Client: The target is a response regulator transcription factor from a Paceibacterota bacterium.

Target sequence: MKKIMIIEDDKELQEMYKINFELAGYKVFQEMDGLEGISTIVDKKPDVILLDINMPNMDGFEFLKVMKNNTSINIPVIVCSDMSDKKTYDKSIEAGAISFLLKVDYSGKELVEKVDRIIKGIDL

Starting minibinder: MAGERLRRIVRVFLRAIARLIRRILRRLRRHHHHGSEEEEEEIAEEIEKLRFYVEAFYYLVLEELKKEEEEEEEEEE

Predicted structure:
Amino acid sequence: MKKIMIIEDDKELQEMYKINFELAGYKVFQEMDGLEGISTIVDKKPDVILLDINMPNMDGFEFLKVMKNNTSINIPVIVCSDMSDKKTYDKSIEAGAISFLLKVDYSGKELVEKVDRIIKGIDL
Amino acid sequence: MAGERLRRIVRVFLRAIARLIRRILRRLRRHHHHGSEEEEEEIAEEIEKLRFYVEAFYYLVLEELKKEEEEEEEEEE
């Protein structure tokens, strides 16, 4: 069973993501805050993290850099963002995200399919 | 003290670190009584988790202090 951690402060998106990922057989962990996500990540050991870049208490770039700079954990992070500007994309990839997805491009089912393909190494 | 954000980083990580240290100490007490190789591996895994939290905390504190220095330089005039 694959495990995904979803770090997103929008409650409605979190519910939609949870429903769709669970239907696809994922164990879903949900965190509303990047710092809280970091504080539980080593116990939950997700196979992939879906990260919202714009969060009030810890922006997603800081989260990415924490994950990139550590020496003990290598969990892939997929950024899912409202904004498509080149600066946000470049910073996400530079900070270590394996992929950058626009929220408007994917329904819940489409997002799950895209994430699954990314984890399998078929897509970016 | 200056940044509220630094205080939140400290609080979150001290809470996580304290929980983990308590788990390690509990496992060390069991290992002292039982001495199994399985317990040794579990303790080693918990120590690796502690290392992650310490590294994450160190990085975030340094970045926050760097931001404060940059703000002070900009406000100097």

All structures and binding effects here are computed, and would need confirming by experiment.

What do Arg8→Trp, Phe52→Trp and Ala56→Phe do to the binder?

Consultant: Together they are predicted to be harmful. In the starting design, Arg8 pairs with target Asp33, and Phe52 nestles among target Ile38, Ile41, Val42, Met67, Asn70 and Ile73. Larger rings may crowd this largely hydrophobic patch, but the candidate has no reliable pose to show it.

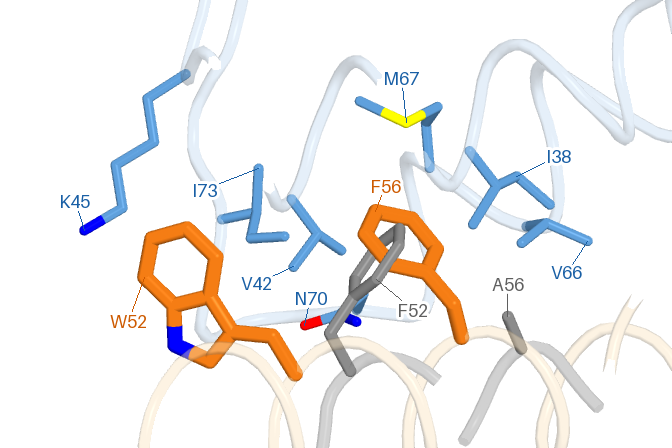
Phe52→Trp and Ala56→Phe near target Ile38, Val42 and Met67, with old side chains gray, new ones orange and target residues blue. Each close-up shows one of several predicted models, with close polar atoms joined by dashes; some don't hold up in repeat predictions, and the text doesn't count them.

Client: And Arg5→Ile, Arg8→Leu and Ala56→Tyr?

Consultant: This set is predicted to be harmful. The pose is uncertain, but hydrophobic side chains cannot replace the arginines' salt bridges to target Glu62 and Asp33, or Arg5's hydrogen bond to the backbone of target Asn57.

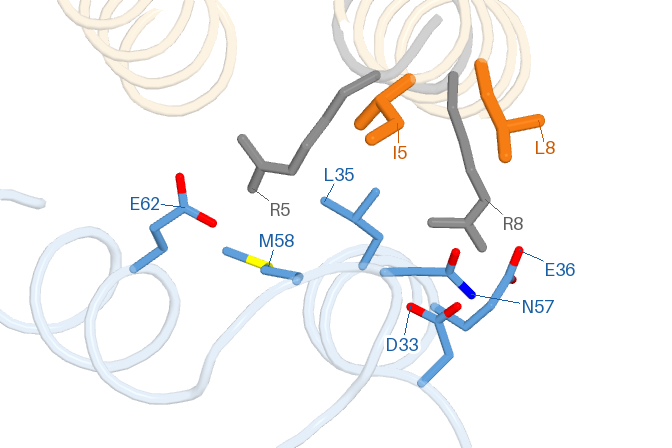
Arg8→Leu and Arg5→Ile, overlaid on the earlier pose, near target Asp33, Leu35 and Glu62.

Client: What about Phe13→Tyr, Lys49→Asn and Tyr59→Phe?

Consultant: The prediction is harmful. Phe13 originally rests against target Ile38, Lys49 pairs with target Asp43, and Tyr59 lies against target Lys65 and Val66. Without a dependable new pose, the cause stays unclear.

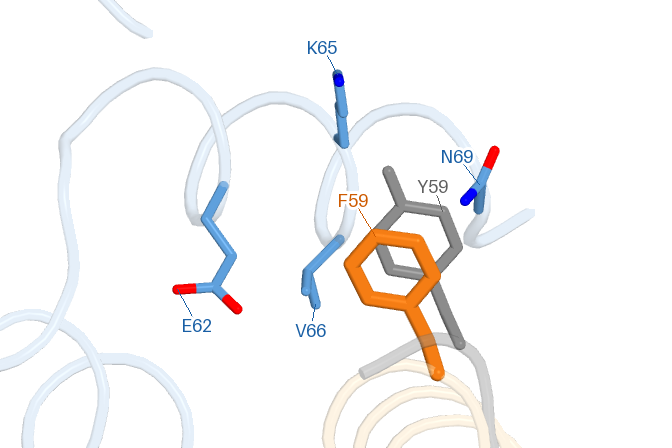
Tyr59→Phe near target Lys65 and Val66.

Client: Glu48→Lys, Phe52→Ile and Tyr59→Phe?

Consultant: These are predicted to be harmful. Glu48 only grazes target Ser72, whereas Phe52 has broad contacts that a smaller, branched isoleucine may not cover. That is an inference, as the candidate cannot be placed with confidence.

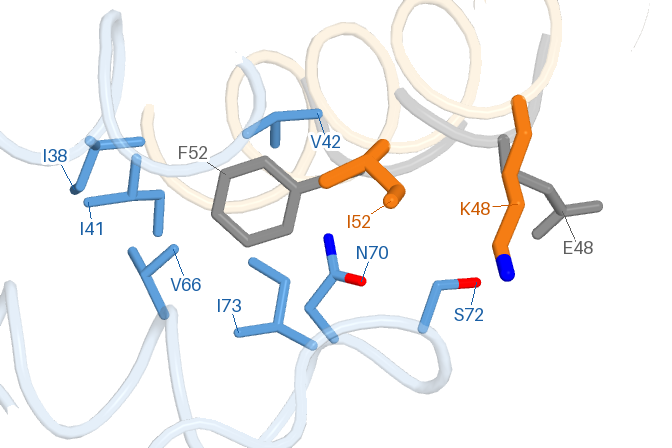
Phe52→Ile and Glu48→Lys near target Ile38, Val42 and Ser72.

Client: How does Ala56→Gly fare alone?

Consultant: It is predicted to be harmful, with an uncertain pose. Ala56 just brushes target Ile38 and Val66, so contacts explain little. Glycine's flexibility may loosen the binder's second helix.

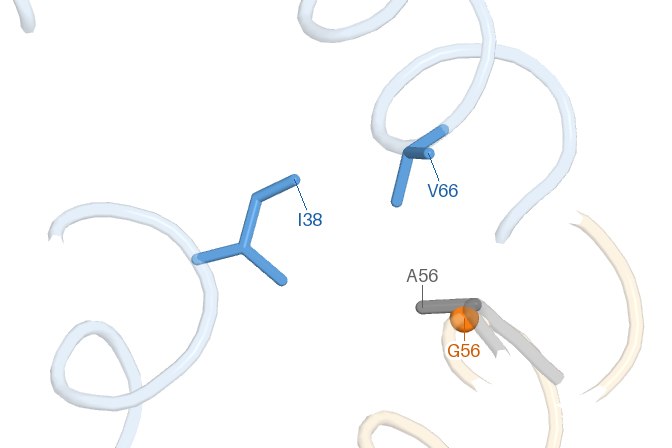
Ala56→Gly near target Ile38 and Val66.

Client: Arg5→Met, Phe13→Asn and Tyr59→Gln?

Consultant: The combination is predicted to be harmful. It removes the charge that pairs with target Glu62 and the rings that meet target Ile38 and Val66. Any of these losses could matter, and no trustworthy pose emerges.

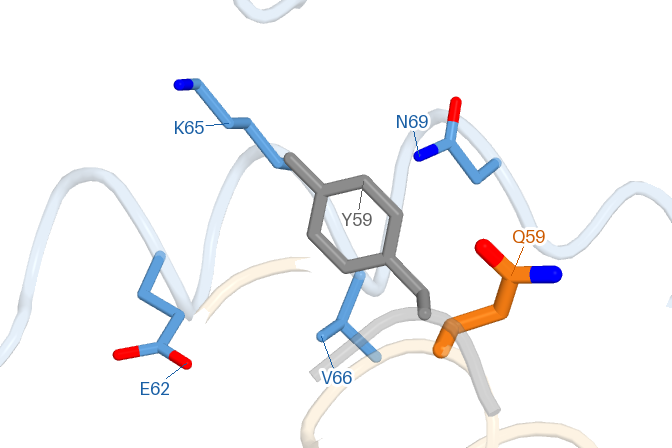
Tyr59→Gln near target Lys65 and Val66.

Client: What happens with Met1→Gly?

Consultant: That mutation is predicted to be harmless. Neither residue at the binder's tip contacts the target steadily. Binder Arg8 gains a hydrogen bond to target Asn57, without apparent benefit.

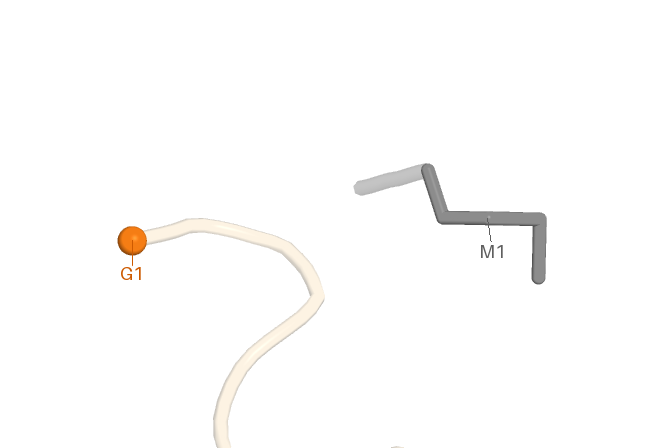
Met1→Gly, with the old binder overlaid on the new pose and no target residue near enough to draw.

Client: Arg23→Asn, Ala56→Val and Lys67→Asn?

Consultant: They are predicted to be harmless, though the pose is doubtful. Arg23 and Lys67 give up salt bridges to target Asp43 and Glu62, while valine adds a little bulk near target Ile38 and Val66. The contacts do not explain why this is tolerated.

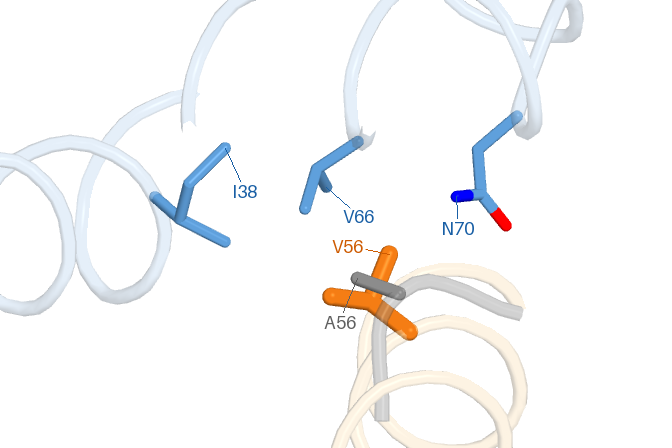
Ala56→Val near target Ile38, Val66 and Asn70.

Client: And Glu48→Asn?

Consultant: Harmless, according to the prediction. Where glutamate grazes target Ser72, asparagine settles against it and forms hydrogen bonds, including one to its backbone. An amide suits this polar loop, yet brings no clear gain.

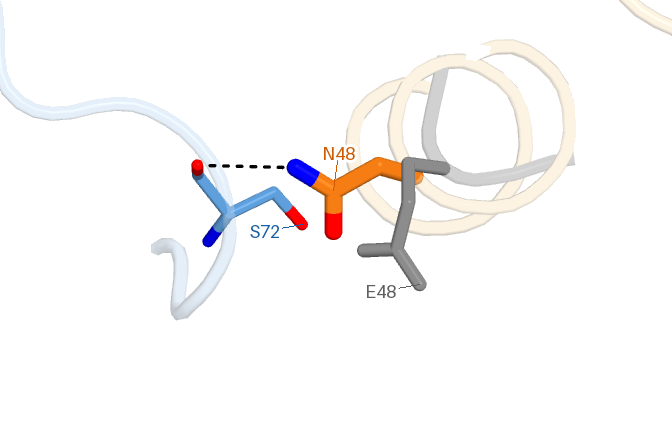
Glu48→Asn beside target Ser72.

Client: What of Val12→Leu, Phe52→His and Lys67→Arg?

Consultant: This candidate's mutations are predicted to be harmful, leaving no reliable pose. Leucine adds bulk where Val12 meets target Leu35, and histidine brings polarity into Phe52's hydrophobic patch. Either could be responsible.

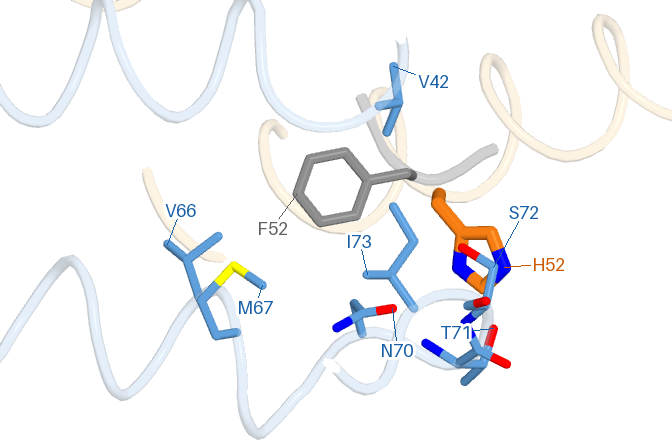
Phe52→His, overlaid on the earlier pose, near target Val42, Met67 and Ile73.

Client: And Lys67→Arg by itself?

Consultant: Alone, it is predicted to be harmless. Arginine keeps the salt bridge to target Glu62, which points to the other mutations as the previous candidate's problem. The starting design is still the running best.

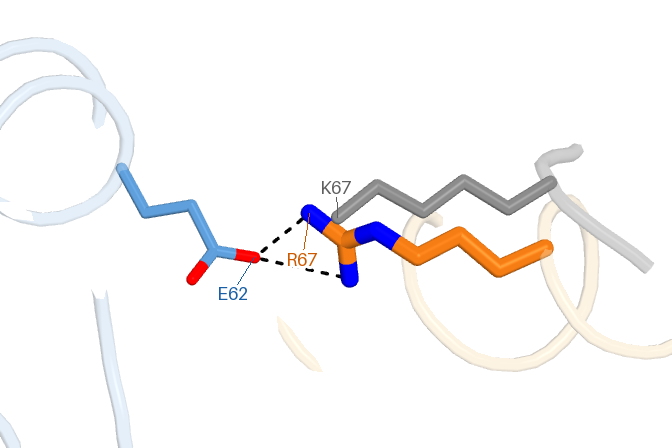
Lys67→Arg beside target Glu62.

Client: How about Tyr53→Leu with Glu55→Asn?

Consultant: The pair is predicted to be helpful and becomes the running best. Leucine keeps tyrosine's contact with target Ser39 and Val42 but loses its hydrogen bond to the Ser39 backbone. Asn55 gives up hydrogen bonds to target Thr71 and only brushes target Asn70, while binder Val12 gains contact with target Glu36. Leucine may fit better beside the valine, but neither mutation is isolated.

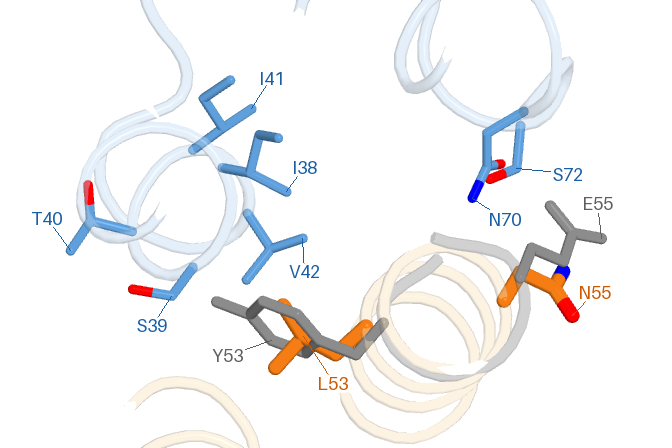
Tyr53→Leu and Glu55→Asn near target Ser39, Val42 and Asn70.

Client: From there, Phe52→Ile, Leu53→Ser and Asn55→Arg?

Consultant: These are predicted to be harmful. Ile52 loses target Ile38 and Met67, Ser53 scarcely reaches target Val42, and binder Phe13 also leaves Ile38. Arg55 lies against target Asn70 and polar contacts appear elsewhere, but they seem not to repay the lost hydrophobic packing.

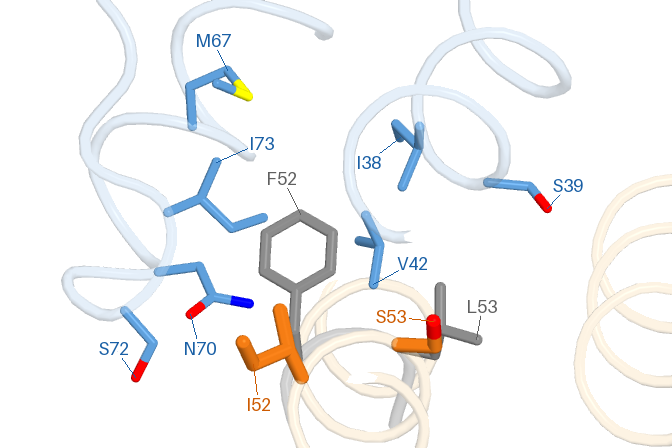
Phe52→Ile and Leu53→Ser near target Ile38, Val42 and Met67.

Client: Ala16→Tyr and Glu45→Gln?

Consultant: The predicted effect is harmless. Alanine hardly reaches target Ser39, whereas tyrosine covers Glu36, Ser39 and Thr40 and hydrogen-bonds to Glu36. Binder Gln45 now grazes target Lys45. The extra contact brings no clear gain, so neither mutation is kept.

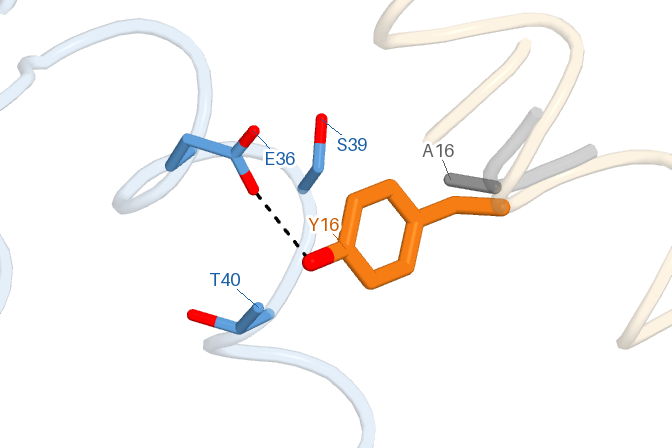
Ala16→Tyr near target Glu36, Ser39 and Thr40.

Client: What does Phe13→Leu do?

Consultant: It is predicted to be helpful, and joins the running best. The side chain's contact shifts from target Ile38 to Leu35 and Ser39, while binder Ile9 and Val12 lose touch with target Leu35 and Glu36, respectively. A smaller, still hydrophobic residue may sit more comfortably against this target helix.

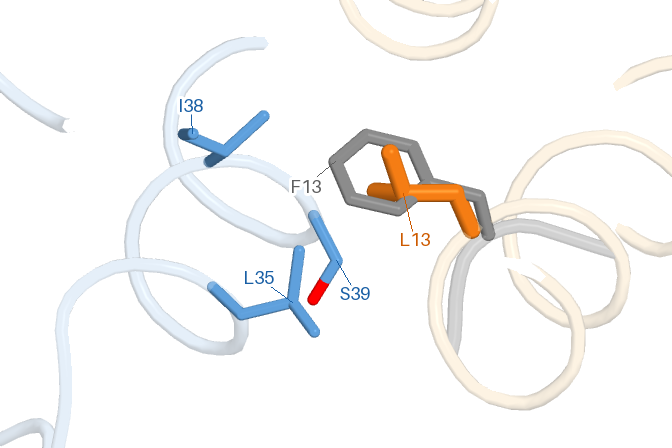
Phe13→Leu near target Leu35, Ile38 and Ser39.

Client: And Glu4→Pro, Glu48→Asn and Lys49→Gly?

Consultant: Together they are predicted to be helpful, and all are carried forward. Position 4 has no steady target contact either way, and Asn48 again hydrogen-bonds to the backbone of target Ser72. Losing Lys49 sacrifices a salt bridge to target Asp43 and most of its contact with Val42, but removes a positive charge near target Lys45. Binder Arg19 now pairs with Asp43, and binder Glu46 trades its closeness to Asp43 for a salt bridge with Lys45. Better charge matching may explain the gain, though no single mutation can be credited.

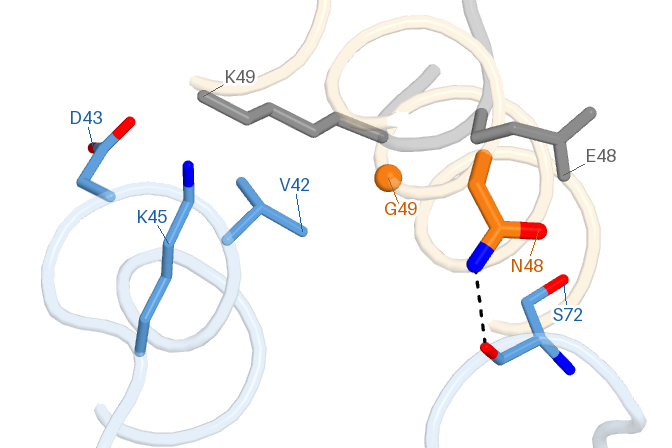
Lys49→Gly and Glu48→Asn near target Asp43, Lys45 and Ser72.

Client: Which design comes out best overall?

Consultant: That candidate, carrying Glu4→Pro, Phe13→Leu, Glu48→Asn, Lys49→Gly, Tyr53→Leu and Glu55→Asn. It is predicted to be far better than the start, with a confidently modelled interface.

Final sequence: MAGPRLRRIVRVLLRAIARLIRRILRRLRRHHHHGSEEEEEEIAEEINGLRFLVNAFYYLVLEELKKEEEEEEEEEE

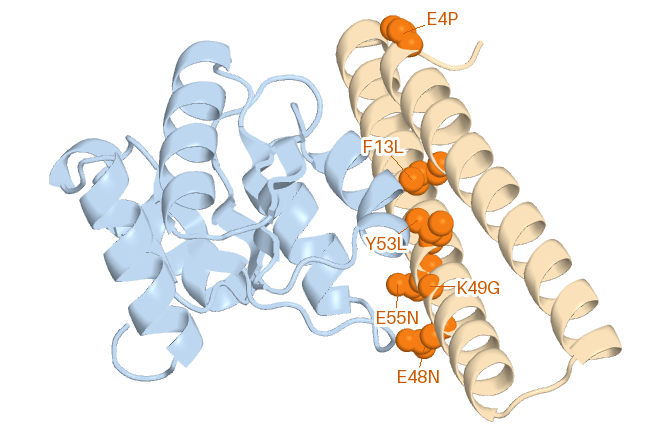
The whole final complex, with the target pale blue, the binder pale orange and the changed side chains as orange spheres.

Client: So what does this target want from a binder?

Consultant: The predictions favor a hydrophobic center with matched charges around it. Binder Phe52 fills the patch around target Ile38, Met67 and Ile73. Leucines at 13 and 53 meet target Leu35 and Val42, supported by binder Val12 and Leu20, while binder Tyr59 and Leu60 cover target Val66.

Around that center, the favored design sets positive side chains at 5 and 67 against target Glu62, at 8 against Asp33 and Glu36, and at 19 and 23 against Asp43. Its glutamates at 45 and 46 face target Lys45, and its asparagines at 48 and 55 hydrogen-bond to the target backbone at Ser72 and Asn69.

The predictions argue against glycine at 56. More tentatively, since these mutations come in groups, they discourage large rings at 56, replacing Phe52 or Tyr59, removing the charges at 5 and 8, and placing a positive charge near target Lys45.